# A nanobody against a bacterial carboxypeptidase regulatory-like domain

The surface covered by this nanobody, on a bacterial carboxypeptidase regulatory-like domain-containing protein, consisted of β-strands and flanking loops, with exposed hydrophobic side chains lying among charged ones.

Target sequence: MNKLLFAVVFASFLASACSSGGPVNYPVAGEVILDGKPVGNKDDAVIRFETTDNKGNTSESFVVEGKYLVKLTEGNYKVSLTWSKKTGKILKTKIAGPGQESEEIIQMIPVKYGAQSTLKRDISAKNLRHDFDLKSK

Starting nanobody: QVQLVESGGGLVQAGGSLRLSCVVSGSIDDNVFMGWYRQAPGKQRELVAAITWTGSEKYVDSVKGRFTISKDNAKKTVYLQMNSLKPEDTADYFCNLLIFDGKPLLVWGQGTQVTVSS

Residues are numbered sequentially along each chain, without an antibody scheme. Every structure was predicted, and every effect reflects a computed assessment of the interface rather than a measurement.

At the start, the nanobody's second binding loop, CDR2, lay over the target strand bearing Glu60 and Phe62, while CDR3 rested against target Lys86, Ile95 and Ile105. The two backbones also formed hydrogen bonds: binder Val2 with target Ile95 and Gly97, and binder Leu106 and Trp108 with target Glu103 and Glu101, respectively. Each variant carried substitutions in the nanobody and was compared with its parent sequence, the best design up to that point.

## CDR2 beside target Phe62

The first variant combined S56A and K58R, and computed binding went up. Binder Lys58 had formed a salt bridge with target Asp44 and touched Phe62. Arginine gave up the bridge but hydrogen-bonded to the backbone of target Lys42 and lay against Lys42, Phe62 and Val64. Position 56 only grazed the target as either serine or alanine. Elsewhere, binder Asn31 and Tyr37 gained hydrogen bonds to target Arg48 and Asp43, respectively. Both substitutions were carried forward, although their contributions could not be separated.

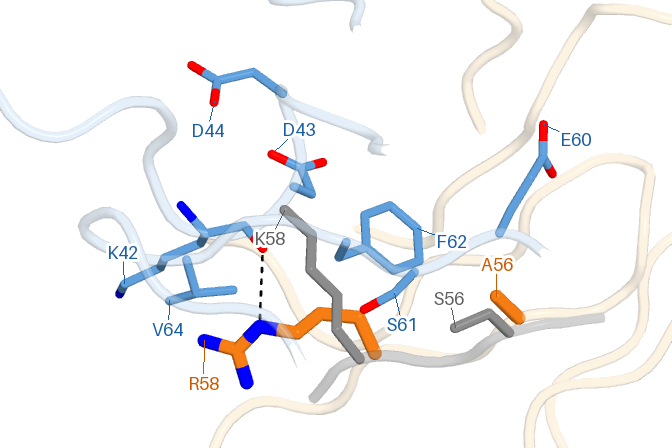
K58R and S56A near target Lys42, Asp44, Phe62 and Val64, with old side chains in gray, new ones in orange and target residues in blue. Throughout, dashed lines are the polar contacts of just the one model drawn; the text counts only contacts that most of the models share.

With R58I, computed binding rose again. Isoleucine lost the hydrogen bond and the contact with target Val64, settling against Lys42, Asp43 and Phe62, while binder Ala50 also reached Asp43. Compact nonpolar packing beside the aromatic ring probably suited this site better than a long, flexible, charged side chain. Ile58 entered the parent sequence.

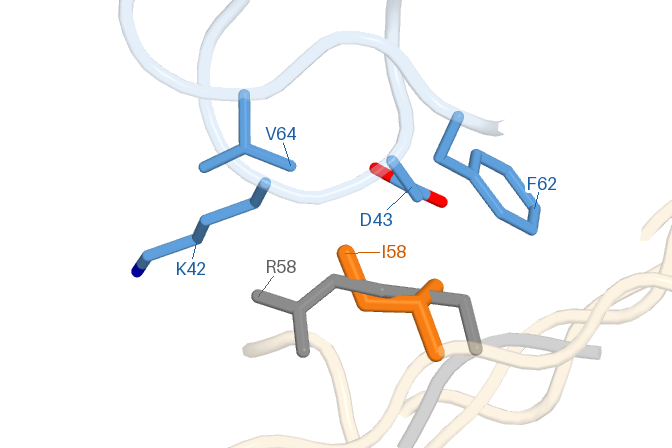
R58I beside target Lys42, Asp43, Phe62 and Val64.

## The strands beneath CDR2 and CDR3

Pairing T54F in CDR2 with L106D in CDR3 sent computed binding sharply down. Binder Thr54 had hydrogen-bonded to target Glu60, and binder Leu106 had rested on target Lys86 and Ile105. Phenylalanine removed a hydroxyl, while aspartate put a charge at a packing position near target Glu103. Either might have been costly, but the variant could not be placed reliably on the target, so its contacts were unknown.

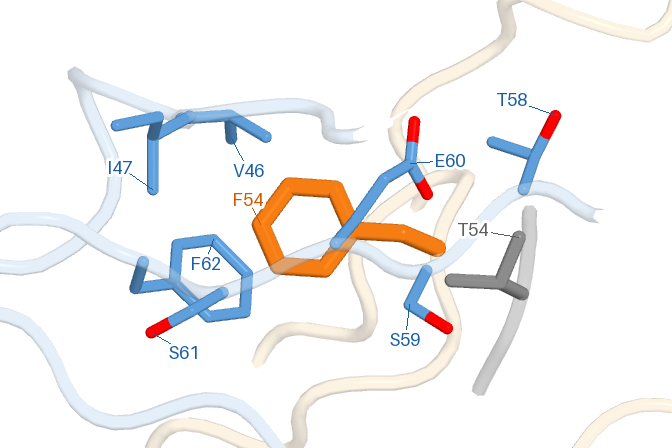
T54F, overlaid on the parent's pose, near target Thr58, Ser59 and Glu60.

The CDR2 substitutions I51F and A56T also lowered computed binding greatly. In the parent sequence, binder Ala56 lay against target Phe62, which Ile51 scarcely reached. Larger side chains may have crowded the interface or disturbed the loop, though no dependable arrangement of the complex emerged to support either idea.

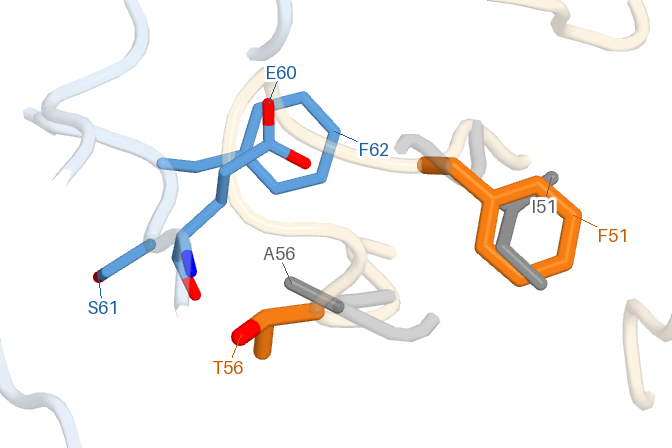
I51F and A56T, overlaid on the parent's pose, beside target Glu60, Ser61 and Phe62.

When A56Y was combined with I58S, computed binding fell steeply. Tyrosine spread across target Glu60, Ser61 and Phe62. Serine hydrogen-bonded to the backbone of target Lys42 and still touched Phe62, but lacked isoleucine's packing against Lys42 and Asp43. Binder Thr54 also lost its backbone hydrogen bond to target Glu60. Added bulk at 56, reduced packing at 58, or both could have been responsible.

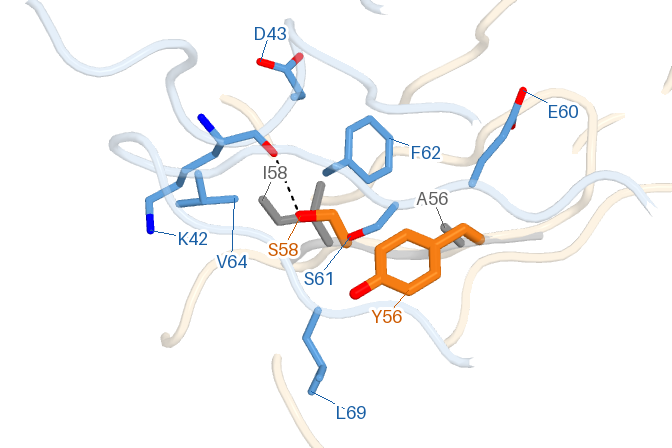
A56Y and I58S near target Lys42, Asp43, Glu60 and Phe62.

A variant carrying I99E and L106S in CDR3 showed another large drop in computed binding. Binder Ile99 had touched target Ile95, and binder Leu106 had covered target Lys86 and Ile105. Polar replacements plausibly weakened this hydrophobic packing, but the modelled complex was too uncertain to interpret. The parent sequence was retained.

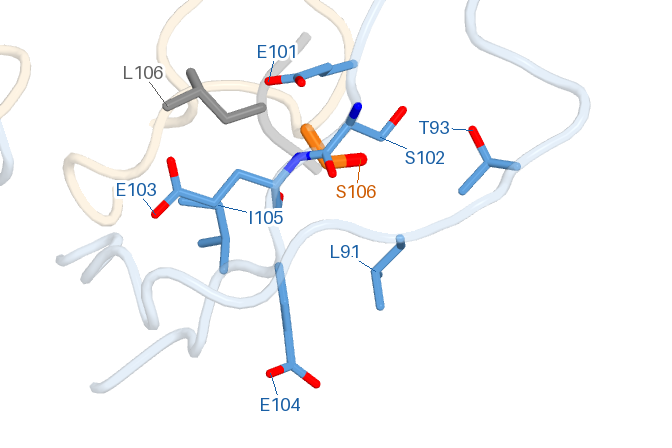
L106S, overlaid on the parent's pose, near target Leu91, Thr93, Glu103 and Ile105.

## Around target Glu60, Asp43 and Ser84

Together, W53S in CDR2 and L98K in CDR3 raised computed binding. Binder Trp53 had leaned on target Thr58, whereas serine hydrogen-bonded to Glu60 through both backbone and side chain. Binder Leu98 had touched target Ile105, whereas lysine formed a salt bridge with Asp43 and a hydrogen bond to its backbone. Supplying polar partners to these acidic residues apparently outweighed the loss of contacts from binder Ile99 and Asp101 to target Ile95. Neither substitution was tested alone, and both joined the parent sequence.

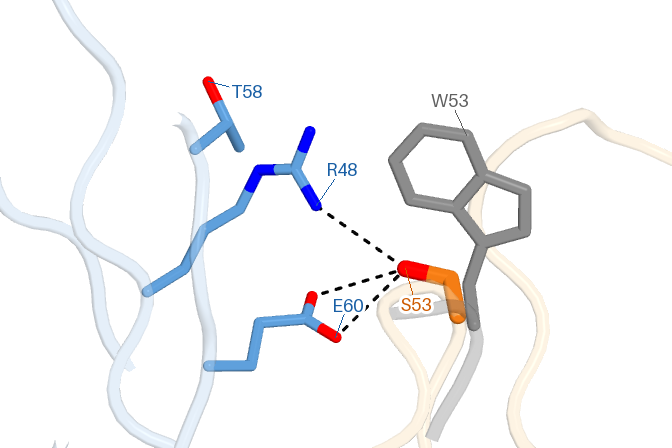
W53S beside target Arg48, Thr58 and Glu60.

F33L in CDR1 and F100Y in CDR3 left computed binding essentially unchanged. Position 33 exchanged contacts with target Val46 and Glu60 for packing against Phe62. Tyrosine rested on target Thr82, which binder Phe100 had only brushed. The rearrangement offered no evident net advantage and was not kept.

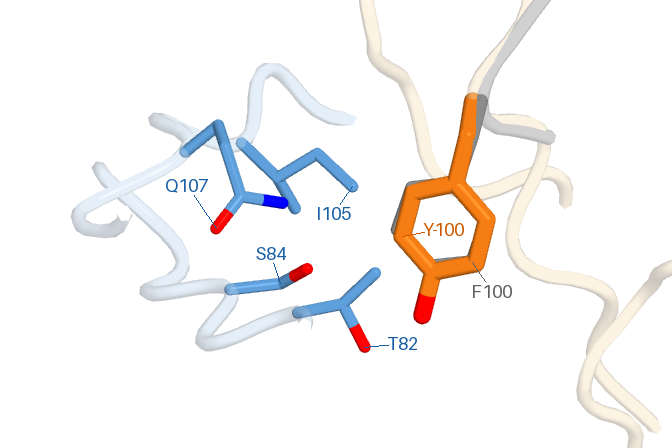
F100Y near target Thr82, Ser84, Ile105 and Gln107.

Computed binding also held steady with F100L alone. Leucine likewise touched target Thr82, suggesting that this peripheral position did not need an aromatic ring. The salt bridge from binder Lys98 to target Asp43 disappeared without an overall penalty, a reason not to credit the earlier gain to that bridge alone.

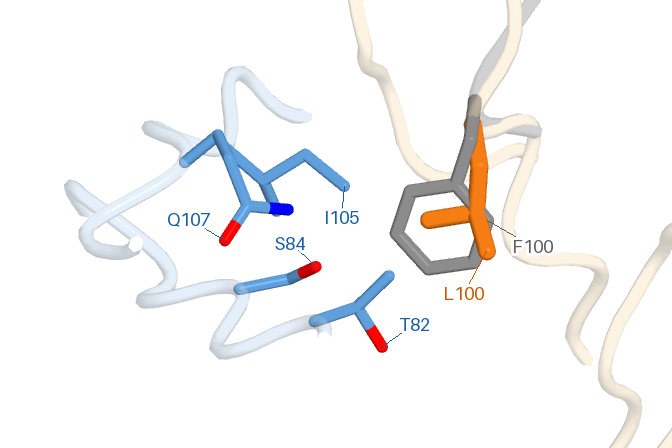
F100L near target Thr82, Ser84, Ile105 and Gln107.

The substitution K98R made little difference to computed binding. Arginine preserved the salt bridge with target Asp43 and traded the hydrogen bond to its backbone for bonds to Ser84. It also brought positive charge close to target Lys86, and that repulsion may have offset the new contacts. Lysine stayed in the parent sequence.

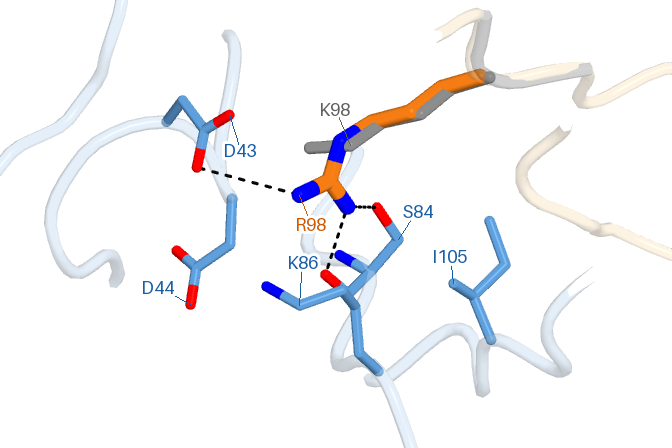
K98R among target Asp43, Ser84 and Lys86.

## CDR2 between target Asp43 and Phe62

After A50Y, computed binding remained about level. Alanine had touched target Asp43 and Phe62, but tyrosine kept only Asp43. Binder Lys98 lost its salt bridge while gaining contacts with target Ser84 and Ile105, and binder Tyr37 and Leu47 lost some packing. The ring seemed to redistribute contacts without improving the fit.

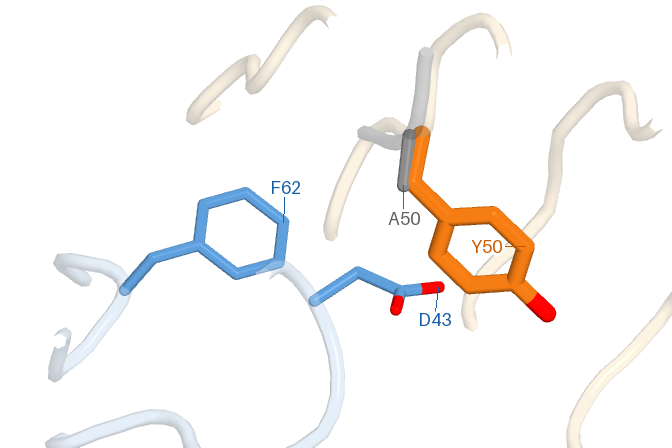
A50Y beside target Asp43 and Phe62.

With T52R and I58V, computed binding went down. Arginine replaced threonine's hydrogen bond to target Glu60 with salt bridges to Asp44 and Glu60. The shorter valine kept target Phe62 but no longer reached Lys42 or Asp43, and binder Tyr37 lost its hydrogen bond to target Lys86. New salt bridges thus did not guarantee a predicted gain, although the decline could not be assigned to either substitution.

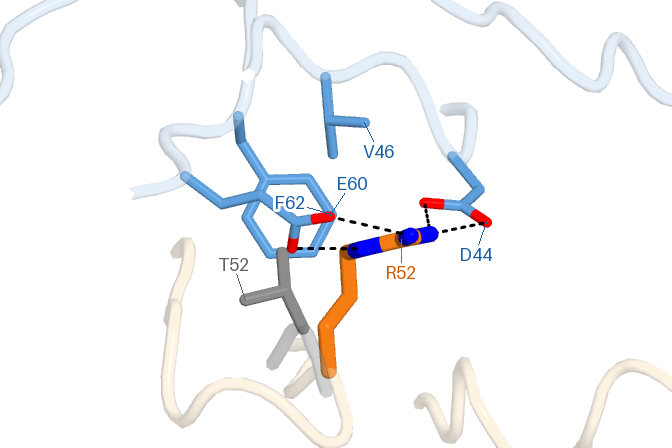
T52R among target Asp44, Val46, Glu60 and Phe62.

## The edges near target Ile95 and Thr58

The conservative CDR3 pair I99L and L105V had no appreciable effect on computed binding. Position 99 remained at the fringe of target Ile95, while valine lay against Leu91 and Ile95, where binder Leu105 had made only glancing contact. The contacts did not explain why this closer packing brought no benefit.

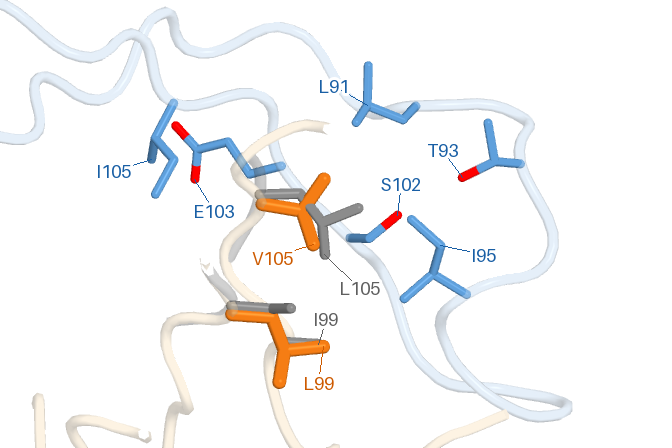
I99L and L105V near target Leu91, Thr93 and Ile95.

In CDR2, T54Y left computed binding much as it was. Tyrosine lost threonine's side-chain hydrogen bonding to target Glu60 but kept the bond from its own backbone and reached Arg48. Since an aromatic residue was tolerated here, L106D became the likelier cause of the drop seen when it accompanied T54F.

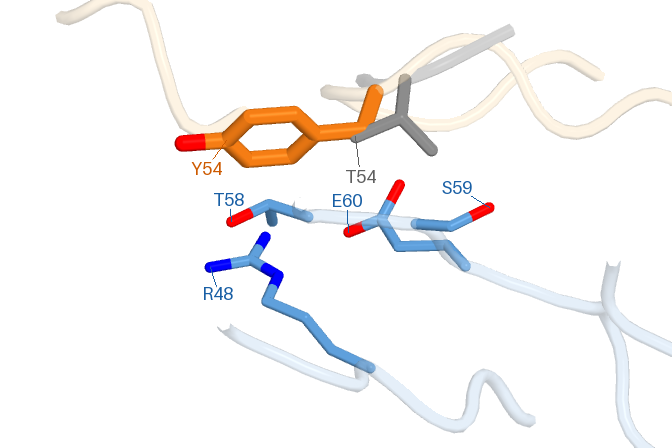
T54Y near target Arg48, Thr58, Ser59 and Glu60.

Combining L106A and V107S in CDR3 drove computed binding far down. Binder Leu106 had touched target Lys86 and paired with the backbone of Glu103, while binder Val107 had rested on target Ala96. Neither replacement held a consistent contact. The nanobody shifted, bringing its Phe100 against target Val46, Arg48 and Ser80 and breaking the backbone bonds from its Val2 to target Ile95 and Gly97. The original hydrophobic side chains may have helped keep the backbones aligned.

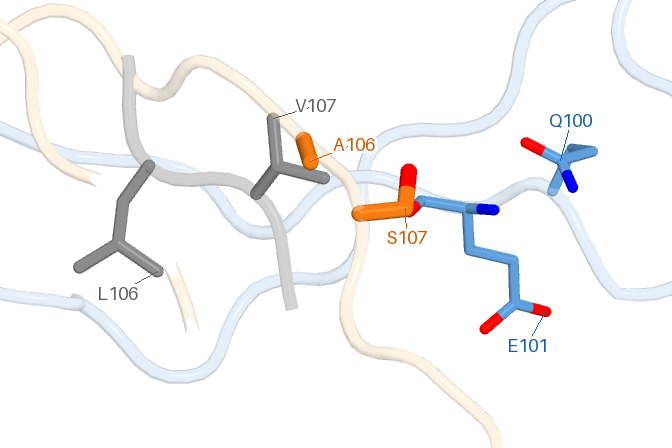
L106A and V107S near target Gln100 and Glu101, with the parent overlaid on the variant's pose.

## The whole interface

The best design carried W53S, S56A, K58I (by way of arginine) and L98K. Its computed binding was far above that of the starting nanobody, and its interface was predicted with confidence.

Final nanobody: QVQLVESGGGLVQAGGSLRLSCVVSGSIDDNVFMGWYRQAPGKQRELVAAITSTGAEIYVDSVKGRFTISKDNAKKTVYLQMNSLKPEDTADYFCNLKIFDGKPLLVWGQGTQVTVSS

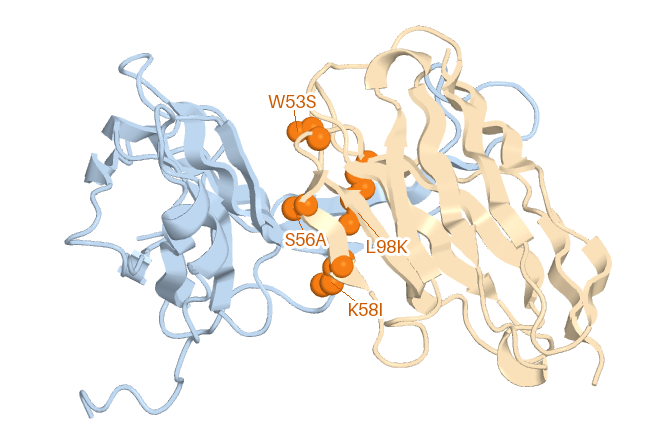
The final complex, with the target in pale blue, the binder in pale orange and side chains that differ from the start as orange spheres.

The predictions favored a binder with isoleucine at 58 and a small residue at 56 beside target Phe62. Polar residues at 52 to 54 engaged target Glu60, although 54 also accepted tyrosine, and either lysine or arginine at 98 suited target Asp43. Across the interface, the predictions favored keeping hydrophobic Leu106 and Val107, along with the backbone pairing of binder Val2, Leu106 and Trp108. Binder positions 33, 50, 100 and 105 tolerated the replacements tried. The changes to avoid were small or charged residues at 106, added bulk at 56 and side chains smaller than isoleucine at 58, with the caution that each was seen only alongside a second substitution.